Mutating a minibinder against a PPC domain-containing protein

The target is a PPC domain-containing protein from Bacteroidota, possibly just one domain of it. The site comprises its N-terminal strand, the helix that follows, and nearby loops and strands. All structures and binding outcomes here are computed predictions, with nothing measured in an experiment.

Target sequence: MVVVRLKQHTDLLGGLKEAVQKEQIDNAVILSGIGSLTSYHLHVVDNNTFPTENVFFKDSIPVDLTSVNGYVFNGKVHAHINISDENMAIGGHLEPGSSVFTFAIITIGVFNDEINLNRFDDKYWK

Starting binder, 79 residues: SVTPAEVYRALTPRGRPKFLALLAALRANPDGNAEPRIDPDDDDPNYYSVSNTRDSPVYYIDADGEIYPVDIEILRLDR

Here is the predicted structure of the unmutated complex.
């Protein structure tokens, strides 16, 4: 199990990627994540057909990071977040450009070598 | 790792001067390495990690020269 504390100004996605690289994580689940941000960048799917299209949401405003969920697929971070302020709450796929204000704390459950998430991130797997 | 020349060629014209400025700043840091280490991102060929030391801080840079600073603490449970 790995607990990561991201300091002020740290990029949320960059911090997750760095933790995965330093700890040599292959397959894992993000169990919990909270914090505060000065900016956010995320996307959602905007169509119901393949190939998928994305719409992006980005702003430099203070928000709470109310959840971080996702997986590590053979070293690749796939994270969704939720953020909120006094007017709105939105969620989606984490992009670079979500900057930590106070701190963010994320707990990652690392799978042993018996678990390989091969193809679990393949959206064309039938 | 990759060389600064390899990264420079992969960046857009907008990104190139920002990358060179980052390198110059890291090389001038008396507490860092003489030459920063640069590693390509496994998922995105236009996204690089750049560091003075292996420990911290780290910077990610994209093809347009956007810089994403990273400073983290890690606690690992071995069970």
């Amino acid at each position: 199990m790995v607990v990561v504390r991201l300091k002020q100004h740290t990029d949320l996605l960059g911090g997750l990627k760095e933790a995965v690289q330093k700890e040599q994580i292959d397959n894992a689940v993000i169990l919990s994540g909270i914090g505060s941000l000065t900016s956010y960048h995320l996307h959602v799917v905007d169509n119901n057909t393949f190939p998928t299209e994305n719409v992006f949401f980005k702003d430099s405003i203070p928000v709470d990071l109310t959840s971080v969920n996702g997986y590590v697929f053979n070293g690749k971070v796939h994270a969704h977040i939720n953020i909120s302020d006094e007017n709105m709450a939105i969620g989606g796929h984490l992009e670079p450009g979500s900057s930590v204000f106070t701190f963010a704390i994320i707990t990652i459950g690392v799978f042993n070598d018996e678990i390989n998430l091969n193809r679990f991130d393949d959206k064309y797997w039938k | 790792s990759v060389t600064p020349a390899e990264v420079y060629r992969a960046l857009t014209p907008r990104g190139r001067p920002k990358f060179l400025a980052l390198l110059a700043a890291l090389r001038a840091n008396p507490d860092g390495n003489a030459e920063p280490r640069i590693d390509p991102d496994d998922d995105d060929p236009n996204y690089y990690s750049v560091s003075n030391t292996r420990d911290s801080p780290v910077y990610y840079i994209d093809a347009d020269g956007e810089i994403y600073p990273v400073d983290i603490e890690i606690l690992r449970l071995d069970r």

The binder's fourth strand pairs with the target's N-terminal segment through backbone hydrogen bonds and lays Val70, Ile72 and Ile74 against the helix. Binder Asp41 and Asp43, in a loop, form salt bridges with target Lys17. Each design is made from, and compared with, the best one so far, called the parent.

With p.Leu77Met, just past the fourth strand, computed binding goes down. Methionine, like leucine, rests against target Met1 and shares a backbone hydrogen bond with it. Elsewhere, binder Asp41 loses its salt bridge to target Lys17 and binder Asp43 its contact with target Lys76, though nothing local explains why.

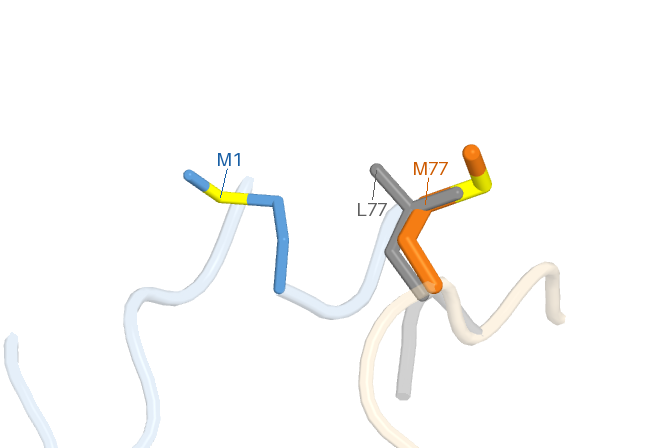
Binder mutation p.Leu77Met beside target Met1, with the old side chain gray, the new one orange and the target blue. Dashes in these pictures mark polar contacts in a single prediction; the text counts only contacts that most of the models share.

At the strand's end, p.Arg76Ile leaves computed binding about the same. Arginine touches target Val2 and holds target Glu23 by a salt bridge and a hydrogen bond to its backbone. Isoleucine merely leans on Glu23, so those polar links appear dispensable.

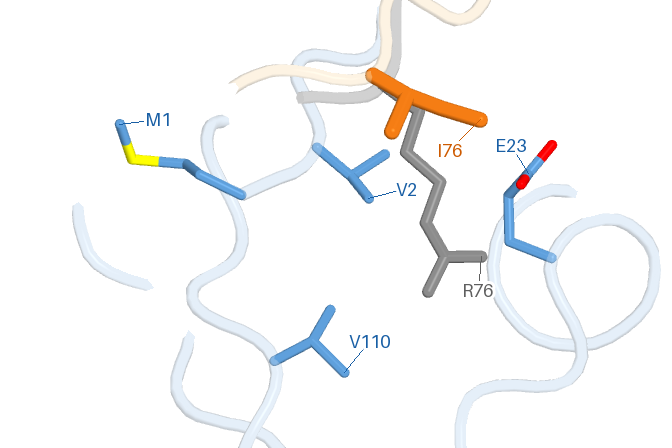
Binder p.Arg76Ile with target Met1, Val2, Glu23 and Val110.

The p.Leu77Lys design is about as good a predicted binder as the parent. Lysine only grazes target Met1, without leucine's backbone hydrogen bond, and binder Arg76 loses some contacts too. This end seems able to loosen at little cost.

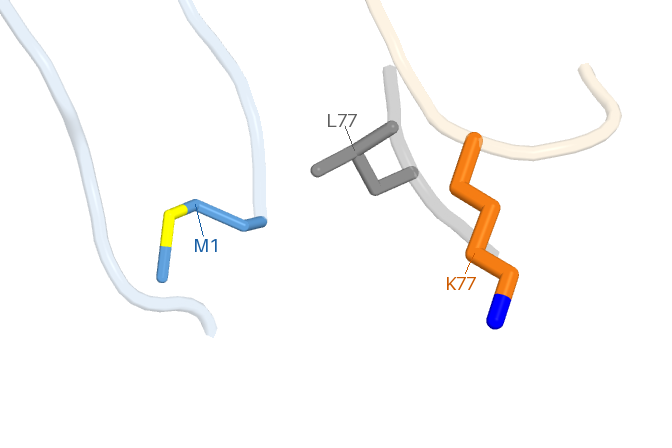
Binder p.Leu77Lys next to target Met1.

In mid-strand, p.Ile72Lys sends computed binding sharply down. Isoleucine sits among target Val4, Leu6, Glu18 and Ala19, between strand and helix. Lysine keeps these neighbours and adds a salt bridge to Glu18, but comes close to the like charge of target Lys22, which loses contact with binder Ile74. Putting a charge in this largely hydrophobic spot probably costs more than the salt bridge repays.

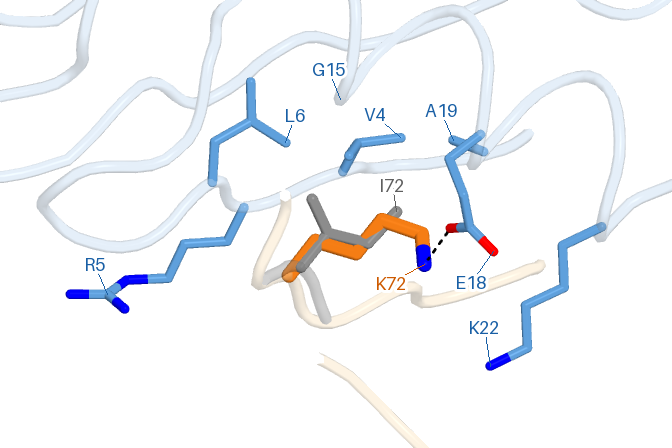
Binder p.Ile72Lys among target Val4, Leu6, Glu18, Ala19 and Lys22.

Earlier in the strand, p.Tyr68Val gives a far poorer predicted binder. Tyrosine lies against target Asp11, Pro96 and Gly97, whereas the valine design cannot be placed reliably on the target. A short, branched side chain presumably cannot cover the loop surface that the ring spans.

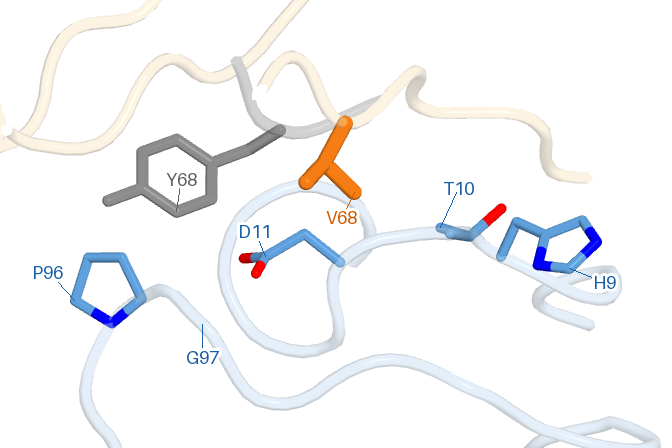
Binder p.Tyr68Val with target Asp11, Pro96 and Gly97.

Computed binding goes up with p.Leu75Trp, also in the fourth strand, and this design becomes the parent. Both residues make the same backbone hydrogen bond with target Val3, and the indole finds no steady new partner, so the contacts leave the gain unexplained.

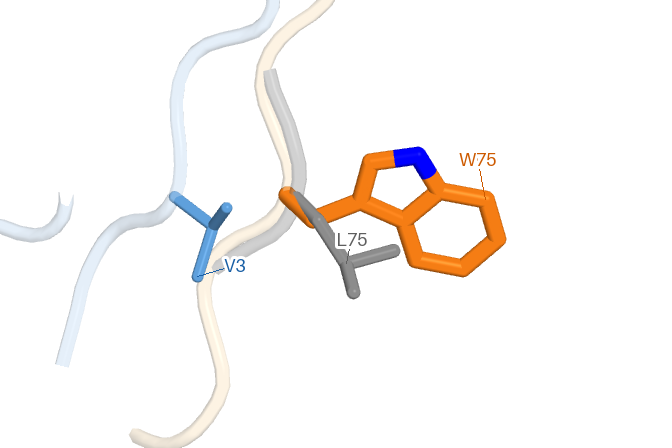
Binder p.Leu75Trp beside target Val3.

On the Trp75 parent, p.Glu73Gln makes little difference to computed binding. Glutamine keeps the strand's backbone pairing with target Arg5 and the packing against target Lys7, but gives up the salt bridge to that lysine. Binder Trp75 now touches Arg5, which may compensate, or the charge may simply matter little.

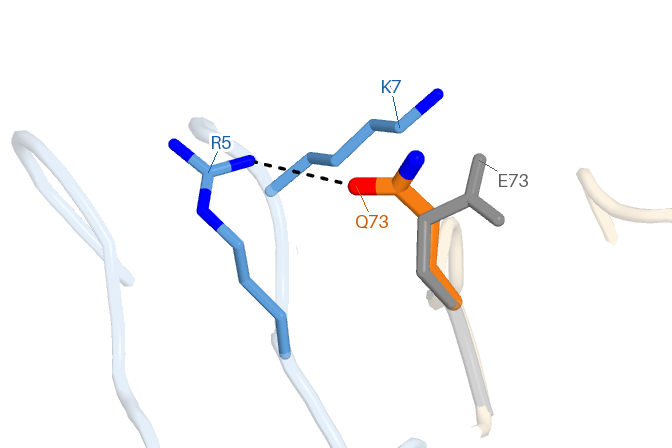
Binder p.Glu73Gln with target Arg5 and Lys7.

In the second strand, p.Tyr47Trp holds computed binding roughly level. The larger ring keeps tyrosine's contact with target Lys17 and reaches target Pro96, with no evident benefit, so tyrosine stays.

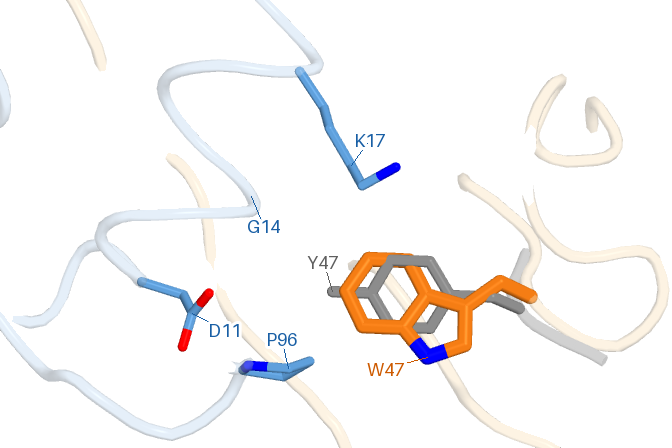
Binder p.Tyr47Trp near target Lys17 and Pro96.

The loop mutation p.Asp42Ile makes a better predicted binder and is carried forward alongside Trp75. Aspartate has no lasting contact with the target, while isoleucine settles against target Gly75 and Lys76. This added nonpolar packing seems to outweigh losing the salt bridge from binder Asp43 to target Lys17 and the packing of binder Arg76 against target Glu23.

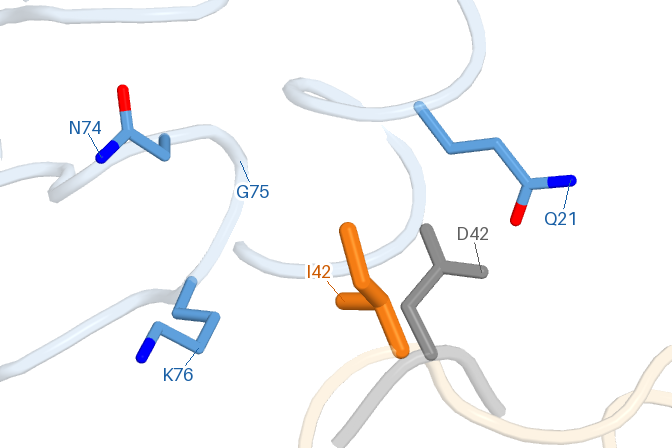
Binder p.Asp42Ile with target Gln21, Asn74, Gly75 and Lys76.

Back in the fourth strand, p.Val70Ala takes computed binding far down. Valine covers target Gly14, Gly15 and Glu18; alanine reaches only Glu18, and binder Asp41 also stops packing against target Lys17. Glycines leave a hollow on a helix face, and a methyl group is probably too small to fill it.

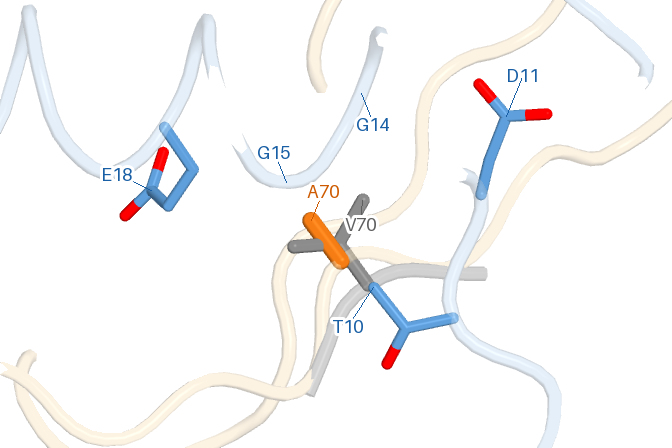
Binder p.Val70Ala facing target Gly14, Gly15 and Glu18.

The p.Asp41Glu design is a much poorer predicted binder. Aspartate lies against target Lys17 and pairs with its charge, but glutamate only brushes target Lys17 and Gln21. Binder Ile42 comes away from target Gly75 and Lys76, and binder Tyr60 from target Gly14. Since the charge is unchanged, the extra methylene likely upsets the loop's fit.

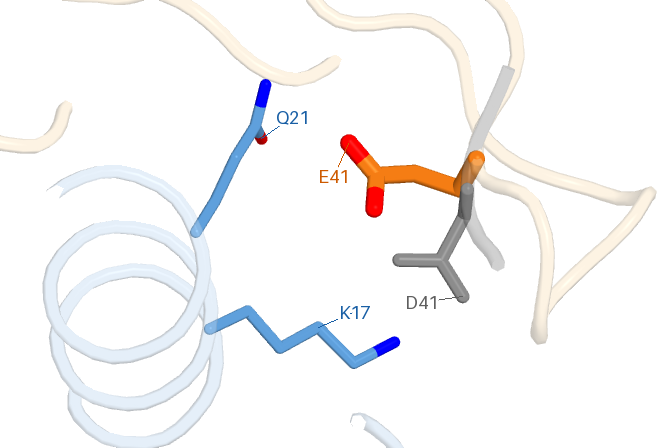
Binder p.Asp41Glu with target Lys17 and Gln21.

Made again, now on the Ile42 and Trp75 parent, p.Leu77Met leaves computed binding essentially unchanged. Methionine retains the backbone hydrogen bond to target Met1 but not leucine's packing. The same mutation is unfavorable in the starting design, so its effect may depend on the background.

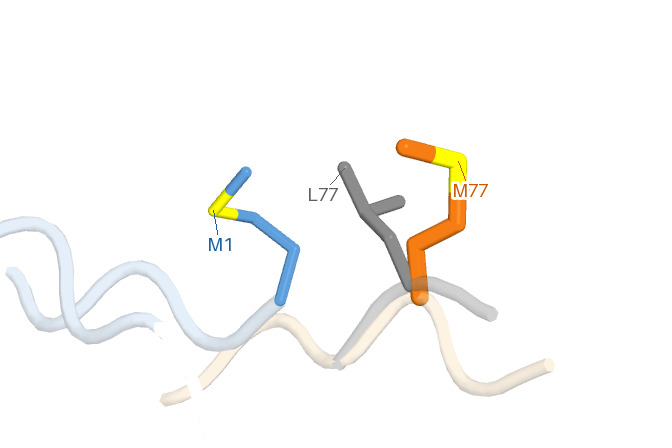
Binder p.Leu77Met alongside target Met1.

Computed binding goes steeply down with p.Val70Asn. Where valine fits against target Gly14, Gly15 and Glu18, the asparagine design yields no trustworthy arrangement to inspect. Asparagine is near valine in size but polar, so together with alanine it suggests that this strand position needs both bulk and a nonpolar surface.

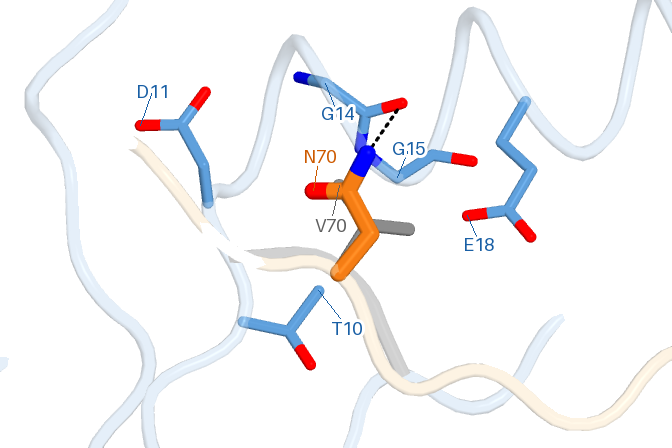
Binder p.Val70Asn with target Gly14, Gly15 and Glu18.

In the loop, p.Asp43Tyr produces a far poorer predicted binder. Aspartate touches target Lys76; tyrosine keeps that, adds target Gly75 and hydrogen-bonds to the backbone of target Asn74. However, binder Ile42 loses its hold on Gly75 and Lys76, and binder Asp41 its packing against target Lys17. The ring apparently displaces contacts worth more than its own.

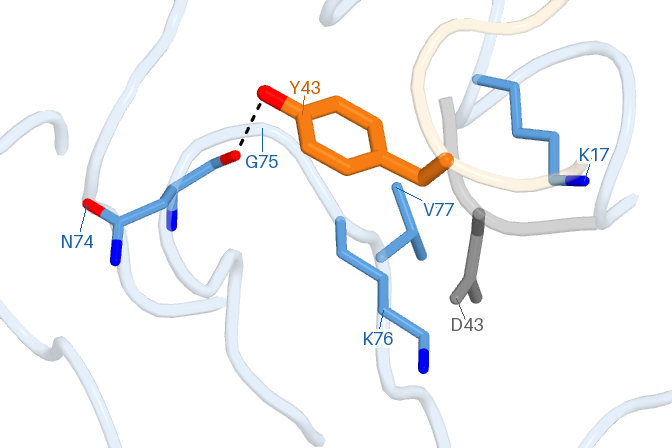
Binder p.Asp43Tyr near target Lys17, Asn74, Gly75 and Lys76.

With p.Ala34Pro, computed binding hardly moves. Neither residue makes a persistent target contact from this loop position, and any stiffening by proline brings no visible advantage.

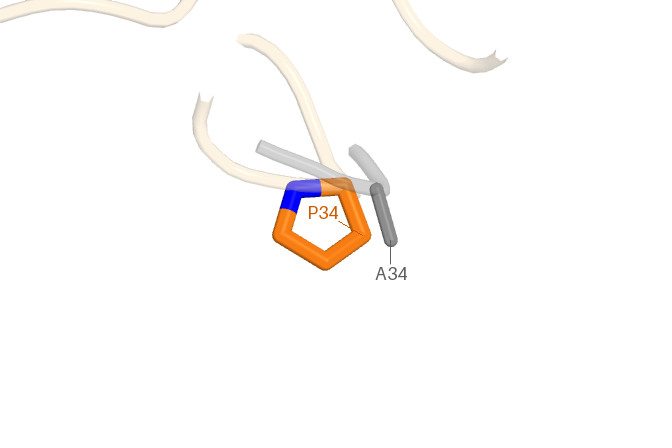
Binder p.Ala34Pro, with no target residue near enough to draw.

The second-strand mutation p.Tyr47Leu sends computed binding up and joins Ile42 and Trp75 in the parent. Tyrosine in this background rests on target Lys17 and Pro96, which leucine scarcely reaches, and binder Tyr60 loses a hydrogen bond to target Glu18. These losses do not explain the gain, though they suggest that a ring is unnecessary here.

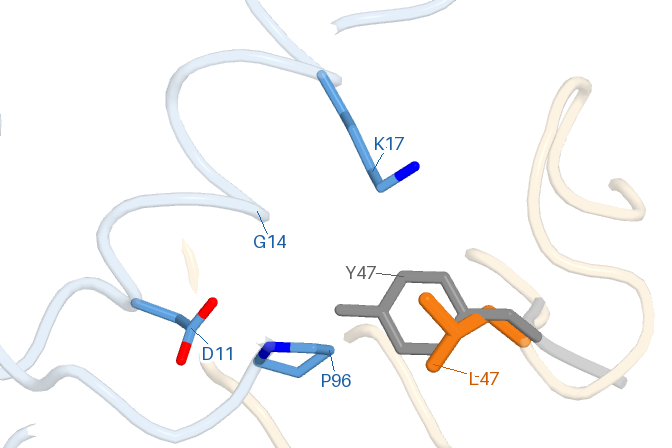
Binder p.Tyr47Leu with target Lys17 and Pro96.

As a predicted binder, the p.Arg76Gln design is on a par with the parent. Glutamine gives up arginine's salt bridge and hydrogen bond to target Glu23, and only skims target Met1, Val2 and Glu23. As with isoleucine here, those links seem to contribute little.

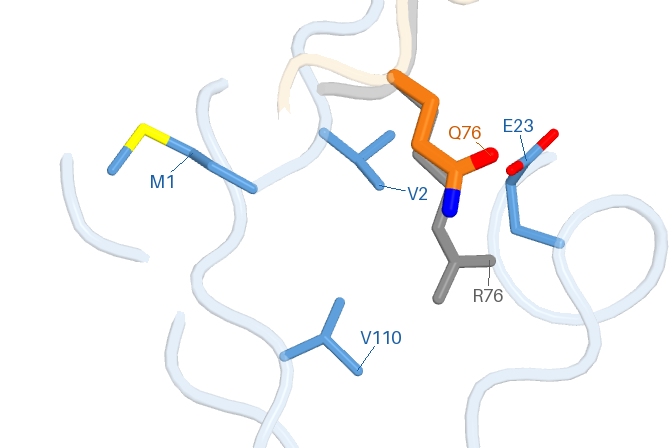
Binder p.Arg76Gln beside target Met1, Val2 and Glu23.

Computed binding stays about where it is with p.Arg54Gln. Both side chains make only glancing contact with target Lys22 from a binder loop, so the charge probably has little influence, and the parent is kept.

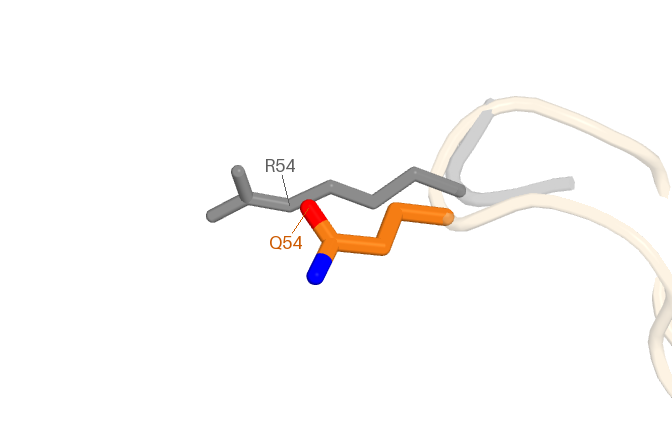
Binder p.Arg54Gln, with no target residue within drawing range.

The best design overall is p.Asp42Ile/p.Tyr47Leu/p.Leu75Trp, a far better predicted binder than the start, with a confidently modelled interface.

Final binder sequence: SVTPAEVYRALTPRGRPKFLALLAALRANPDGNAEPRIDPDIDDPNLYSVSNTRDSPVYYIDADGEIYPVDIEIWRLDR

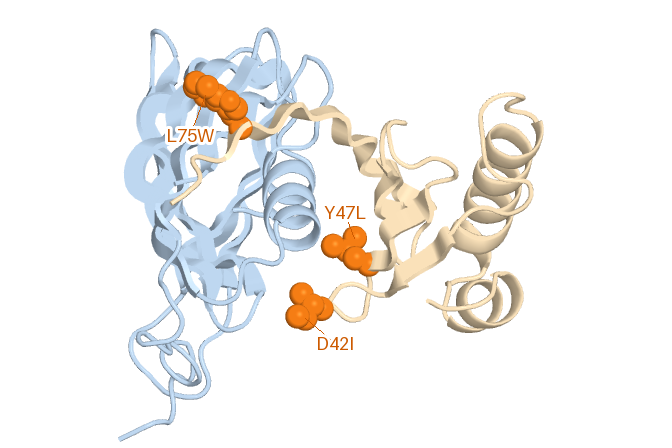
The final complex, with the target pale blue, the binder pale orange and side chains that differ from the start as orange spheres.

For this target, the predictions favor a binder strand paired with the N-terminal segment and anchored by well-fitted side chains: tyrosine at 68 over target Asp11, Pro96 and Gly97, valine at 70 over the helix glycines, and isoleucine at 72 between strand and helix. In the binder loop, they favor a short acidic residue at 41 for target Lys17, a hydrophobic one at 42 for target Gly75 and Lys76, and aspartate over tyrosine at 43. Leucine at binder position 47 and tryptophan at 75 are also preferred, for reasons the contacts do not reveal.

The salt bridges from binder positions 73 and 76 each appear optional, and the changes at 34, 54 and 77 offer no predicted gain. What the predictions argue against most is shrinking the side chain at 68 or 70, introducing polarity at 70 or a positive charge at 72, and lengthening 41 or enlarging 43 at the expense of the loop's packing.